The starting design is a 66-residue helical minibinder set against a DUF4258 domain-containing protein from Chitinophagaceae.

Target sequence: MGKQKYTYLLAILVLAVLFWINRGQRGDAGSKAPAGAGSGGYESMIDRQGARLIFSKHARCRMGCRQIDEQEVREIIASGRINADKVEDSRKGISIPLEGVTRDGQRVRIVVAPKKNREMVLVTVIDLDTEWACECP

Starting binder sequence: QPVLSRQGREEMQDTFEALGNPGYREAIALIERRGARTKAEALALLEEVEDEDIKDAIRWYIRNVL

Structure prediction before any mutation:
């Protein structure tokens, strides 16, 4: 009747294998795992609350000519999708595009550059459906 | 006929200005002058360029436009 020690050893091996398979993932049947592996690292760089979002003079000019206001920028930062294929990750820094649809149906890309101390600089805003003439310095 | 659309050029400009990379200016000029409309043509530009800032901008063009 000495069968139980092999059961514990098998269970430990199974748990180790499951941990090894899942170490880079988080699966939960009742809740979602957001975003693919490509955007997971970039997600940690985004402050979805935008508490320290910096609007440059240039970014505000793009907002004006493309009719994308600050509330819409903050909404897309809060809930927009990271376009991992368009991330620029370079020696000099990183820019991360977030895409979504504004309340009035405008498809937009909001590009941010994460900085130190949870700051993010608004790089630009883009209307994905309409090309606007923008005379921004 | 321009290779880059106005908005594509502006996105490239805004991105690389924010990153402190002025090499996008010469990258745009080279893309336009050479008419580099395919990945093969743009990759050939990378072979001709030494400056890493210019190369970064050409790579962005390949990934995001082409």
């Amino acid at each position: 009747m000495g069968k139980q020690k092999y059961t514990y050893l098998l269970a430990i091996l199974v748990l180790a294998v499951l941990f090894w398979i899942n170490r880079g993932q988080r699966g939960d049947a009742g809740s979602k795992a957001p975003a693919g592996a490509g955007s997971g690292g970039y997600e940690s760089m985004i402050d979805r609350q935008g508490a320290r979002l910096i609007f440059s003079k240039h970014a505000r000019c793009r907002m004006g000519c493309r009719q994308i206001d600050e509330q819409e920028v903050r909404e897309i930062i809060a809930s927009g999708r990271i376009n991992a294929d368009k991330v620029e990750d370079s020696r000099k820094g990183i820019s991360i595009p977030l895409e979504g649809v504004t309340r009035d149906g405008q498809r937009v890309r909001i590009v941010v550059a994460p900085k130190k101390n949870r700051e993010m600089v608004l790089v630009t805003v883009i209307d994905l459906d309409t090309e606007w003439a923008c005379e921004c310095p | 006929q321009p290779v880059l659309s106005r908005q594509g050029r502006e996105e490239m400009q805004d991105t690389f200005e924010a990153l402190g990379n002025p090499g996008y200016r010469e990258a745009i000029a080279l893309i336009e002058r050479r008419g580099a409309r395919t990945k093969a043509e743009a990759l050939a530009l990378l072979e001709e360029v030494e400056d890493e800032d210019i190369k970064d901008a050409i790579r962005w063009y390949i990934r995001n436009v082409l």

The binder's helix 1 lies across the target's strands, with acidic side chains reaching R62, R66 and R109 of the target. Its helix 4 meets the target between K86 and K92. All structures and binding effects here are inferred by computation, not observed. Each candidate is compared with the parent sequence, the best design so far, and edits are carried forward only when they improve on it.

The binder edit E11→I, in helix 1, is predicted to impair binding. Isoleucine still rests against target I126 but cannot keep the salt bridge to target R109, and a few contacts elsewhere fall away. The charge probably matters here.

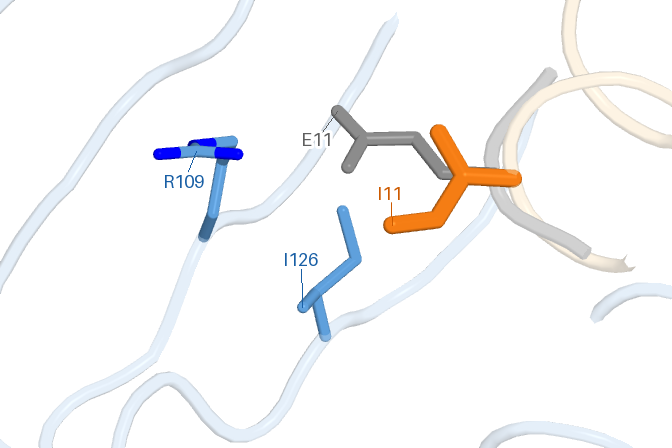
E11→I beside target R109 and I126, with the old side chain gray, the new one orange and target residues blue. Here and below, any dashes link polar atoms that lie close in one sampled model; the text goes by what most predictions agree on, which may be fewer bonds.

K55→A, in helix 4, ranks about the same. Neither side chain holds a lasting contact with the target, and the parent sequence stays.

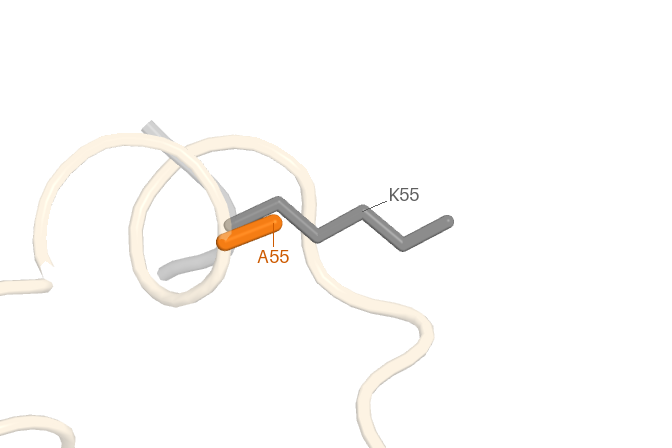
K55→A, with no target residue near enough to draw.

T38→S also leaves predicted binding essentially unchanged. It removes a methyl group from a binder loop that is off the interface before and after.

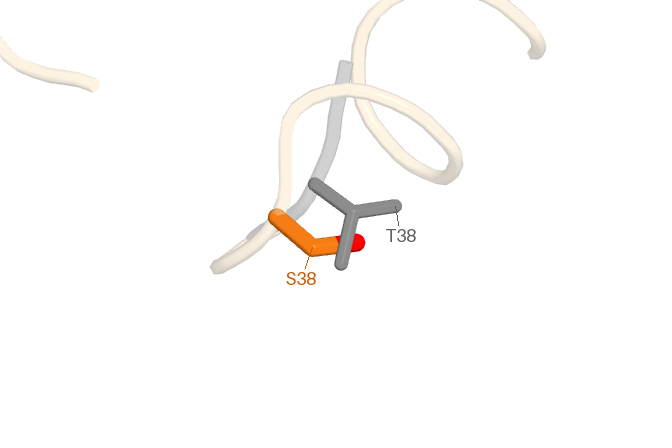
T38→S, with no target residue within drawing range.

N64→D, in helix 4, ranks worse. Aspartate keeps the packing and backbone hydrogen bond with target K86 and adds a salt bridge to it. The contacts do not explain the setback, though an exposed ion pair often fails to repay the cost of shedding water.

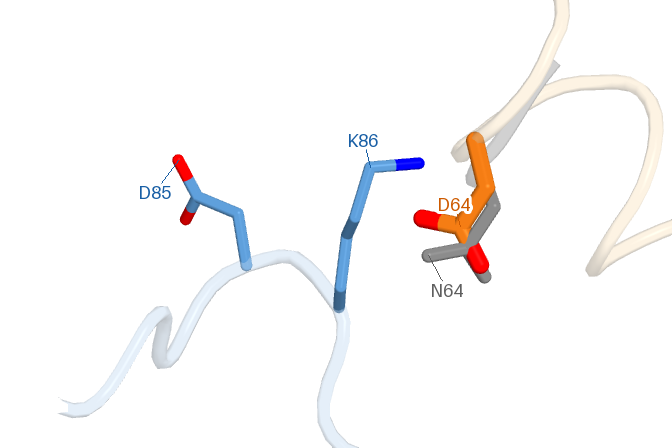
N64→D near target D85 and K86.

R6→D, in helix 1, is expected to hurt. Arginine grazes target E131, A133, C134 and E135. Aspartate makes a backbone hydrogen bond to E131, while binder D14 stops packing against target H58. A negative charge is plausibly unwelcome beside these glutamates.

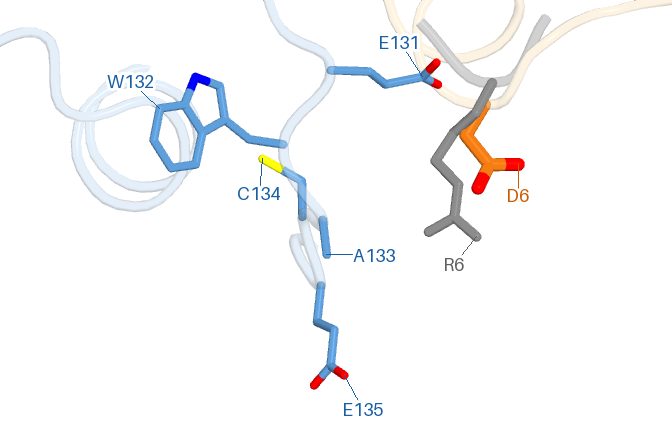
R6→D alongside target residues E131 to E135.

S5→V and R6→K together are predicted to improve binding, and this candidate becomes the parent sequence. Position 5, in a loop, stays clear of the target, while lysine forms a salt bridge with target E131. Binder R63 gains a hydrogen bond to the backbone of target V87, although binder E10 loses hold of target R62 and binder Q7 loses its backbone bond to E131. The new ion pair is a tempting explanation, but neither edit is tested alone.

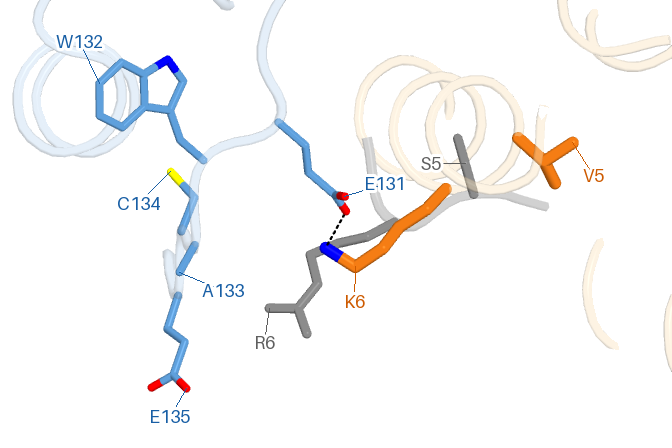
S5→V and R6→K, with target residues E131 to E135.

E11→D ranks worse. The shorter acid still touches target I126 but pairs with target R66 instead of R109, and binder Q7 loses its contacts with target I126 and D127. Both replacements at position 11 give up R109, suggesting that glutamate's reach matters along with its charge.

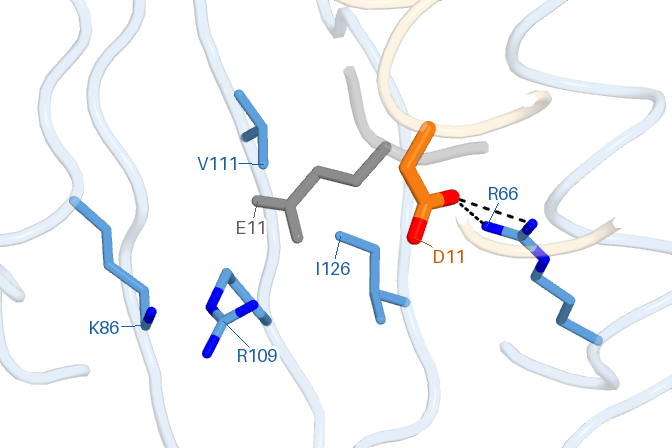
E11→D among target R66, K86, R109, V111 and I126.

A candidate combining D14→R and A18→S, both in helix 1, ranks far worse and yields no reliable model of the complex. In the parent sequence, D14 hydrogen-bonds to target H58 and T124 and pairs with target R62, while A18 sits against target V123. Arginine would bring bulk and like charge toward R62, and serine would put a hydroxyl against a hydrophobic side chain. Either or both could be responsible.

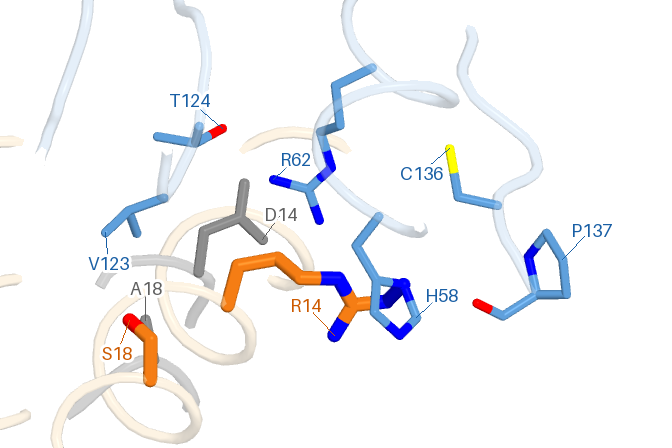
D14→R and A18→S, with target residues including H58, R62, V123 and T124.

N64→H is expected to hurt. Histidine still leans on target K86, but trades the hydrogen bonds to it for one to the backbone of target D85. Binder R63 also loses its bond to target V87, so the ring may disturb the local fit.

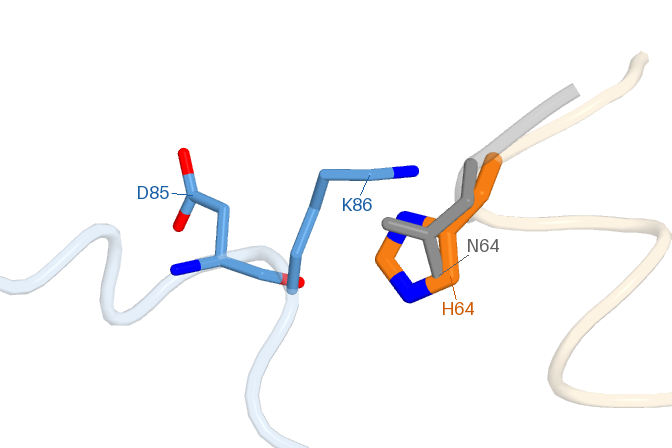
N64→H next to target D85 and K86.

N64→A is predicted to improve binding and is carried forward. Alanine gives up the side-chain hydrogen bond to target K86 but keeps the packing and the backbone bond, and binder W60 gains a hydrogen bond to the K86 backbone. A small, helix-favoring residue may let helix 4 settle more snugly.

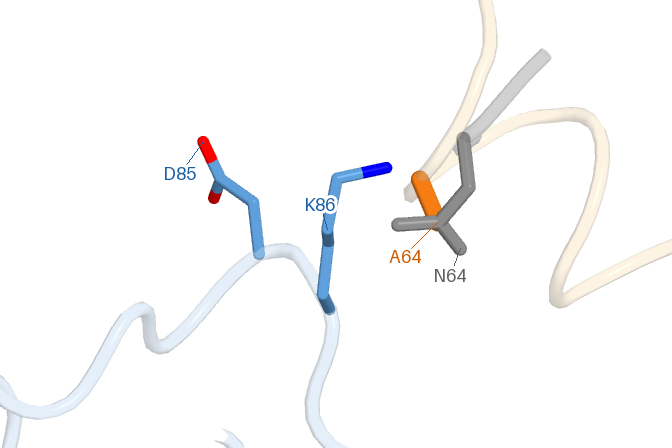
N64→A beside target D85 and K86.

With A64→V, the ranking hardly moves, so alanine stays. Valine packs against target K86, though the hydrogen bonds to that lysine from binder positions 60 and 64 disappear. Those bonds are therefore unlikely to be the whole story, and a compact nonpolar side chain may be what counts.

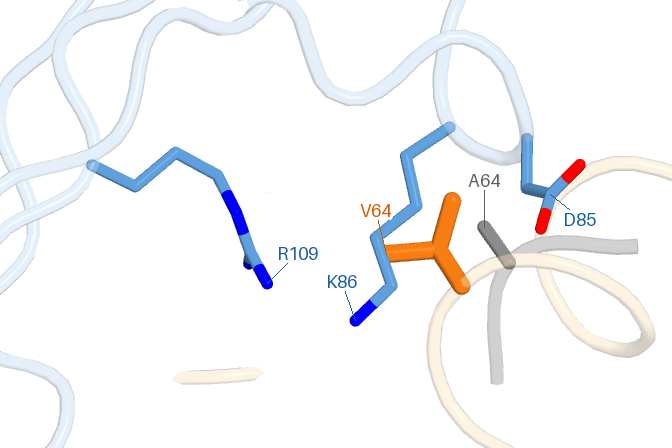
A64→V with target D85, K86 and R109.

E10→Y, in helix 1, is predicted to impair binding severely. In the current parent sequence, glutamate packs against target R62 and forms salt bridges with both R62 and R66. Tyrosine finds no stable partner. Binder D14 picks up a bridge to R66, but one acid apparently cannot do the work of two.

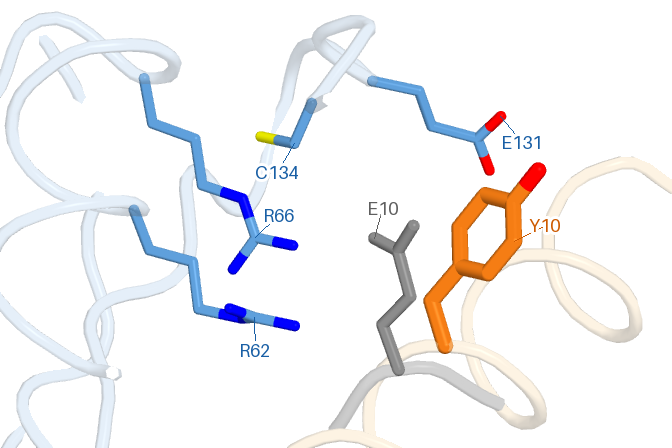
E10→Y near target R62, R66, E131 and C134.

L19→Y, also in helix 1, ranks far worse, and the binder can no longer be placed with confidence. Leucine nestles against target E88, G93 and I94. A longer, rigid ring tipped with a hydroxyl probably does not fit there.

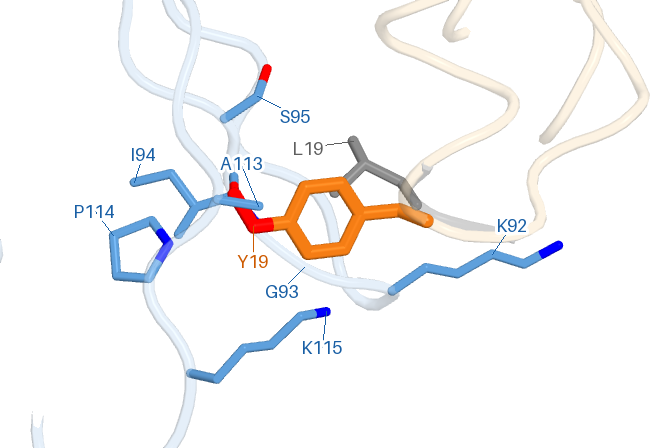
L19→Y with target residues including K92, G93, I94 and S95.

Together, N21→H and P22→Q are expected to hurt badly, again leaving no dependable bound arrangement. The original residues, in a loop and at the start of helix 2, only brush target K92, so direct contacts explain little. The pair may reshape the turn that presents binder G20 to K92.

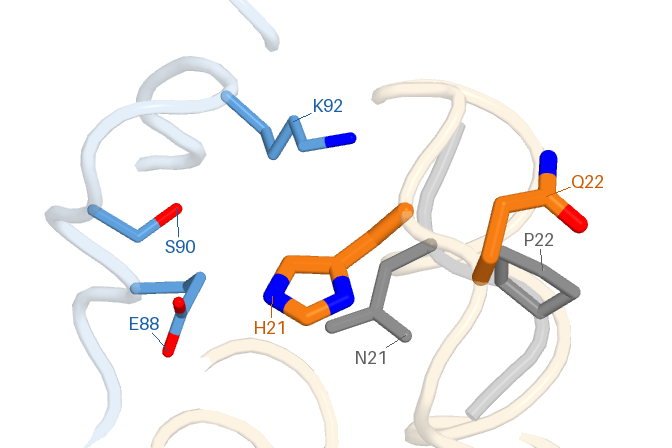
N21→H and P22→Q, with target E88, S90 and K92.

D53→Y, in helix 4, ranks far worse. A salt bridge to target K92 gives way to packing against target R91, and binder G20 loses its backbone hydrogen bond to K92. Binder E52 now pairs with R91, without rescuing the candidate. This basic loop seems to need an acid at position 53.

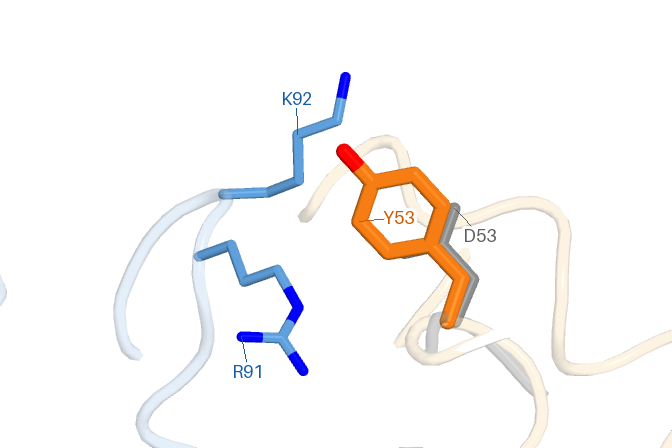
D53→Y near target R91 and K92, with the old binder superimposed on the new pose.

T15→I, in helix 1, is expected to help, and it enters the parent sequence. Threonine here lightly touches target E88, S95 and V123. Isoleucine does likewise and also reaches target V111. The contact change is modest, but replacing a hydroxyl with hydrocarbon plausibly suits these valines.

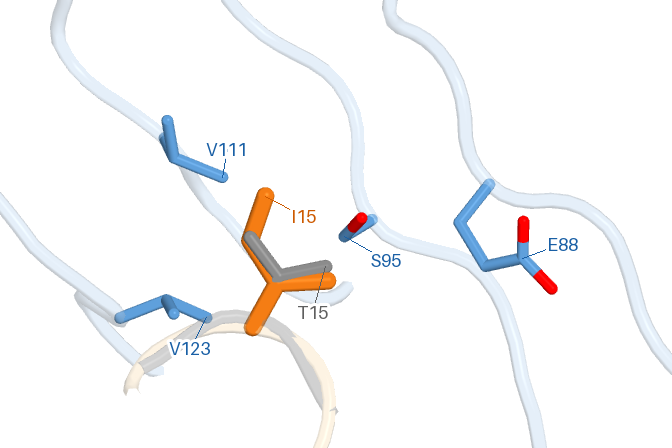
T15→I facing target E88, S95, V111 and V123.

The reversal A64→N ranks worse. Asparagine hydrogen-bonds to target K86 through its side chain, but the backbone bond from position 64 and the bond from binder W60 to K86 both go. The apparent preference for a nonpolar residue thus holds with I15 present.

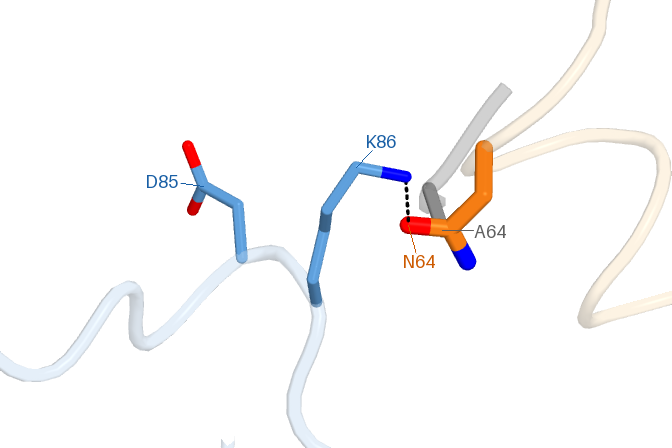
A64→N adjacent to target D85 and K86.

N21→D is predicted to impair binding. Aspartate presses closer to target K92 than asparagine does, yet forms no salt bridge, and binder G20 loses its backbone hydrogen bond to K92. New contacts from binder E11 and I15 do not compensate, perhaps because the loop's geometry matters more.

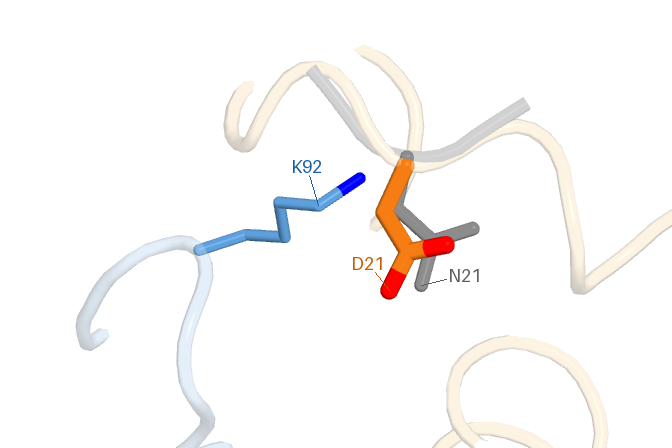
N21→D beside target K92.

L19→F with W60→Y ranks worse. Phenylalanine keeps leucine's contacts and spreads onto target K92 and S95. Tyrosine, in helix 4, still lies against target E88 but lacks tryptophan's hydrogen bond to the backbone of target K86. The two effects cannot be separated, although neither candidate with a ring at position 19 matches its parent sequence.

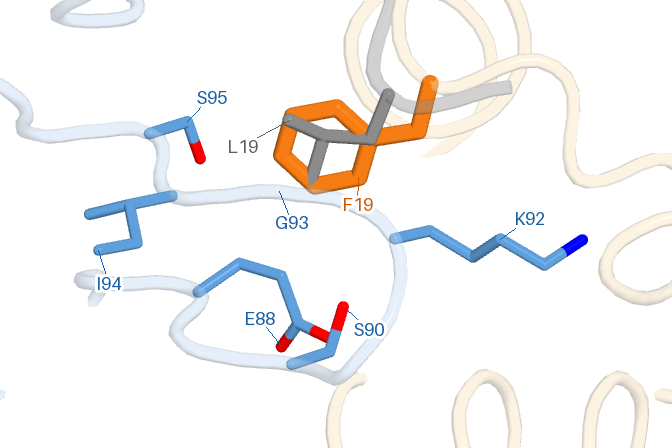
L19→F with target E88, S90 and K92 to S95.

The best design overall carries S5→V, R6→K, T15→I and N64→A. It ranks far better than the start, and its interface is predicted with confidence.

Final binder sequence: QPVLVKQGREEMQDIFEALGNPGYREAIALIERRGARTKAEALALLEEVEDEDIKDAIRWYIRAVL

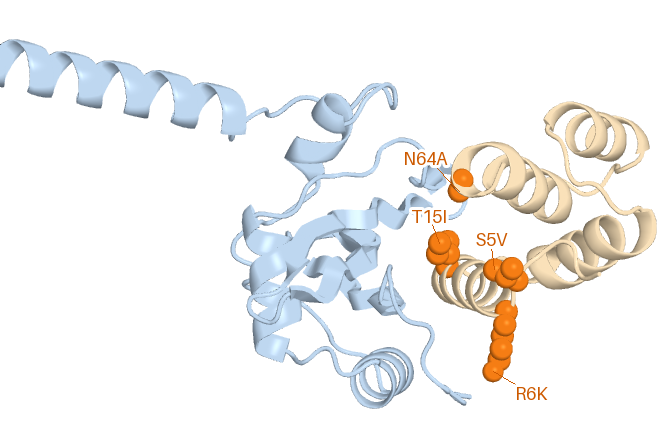
The final complex, with the target pale blue, the binder pale orange and side chains that differ from the start as orange spheres.

For this target, the predictions favor an acidic face on the binder's helix 1: E10 toward target R62 and R66, a full-length glutamate at position 11 for target R109, and D14 among target H58, R62 and T124. Beside it they favor aliphatic side chains, with I15 near target V111 and V123, A18 on V123, and L19 against target G93 and I94. The support for D14 and A18 comes from their contacts and a paired edit. Lysine at binder position 6, near target E131, is favored in company with V5.

On helix 4, the models favor D53 for the target's R91 and K92, and alanine or valine at position 64 against target K86. They retain binder W60 and R63 around target E88, and the loop that lets binder G20 bond to K92. They argue against aromatic rings at binder positions 10, 19 and 53, acids at 6 and 21, and polar side chains at 64, even one that adds a salt bridge.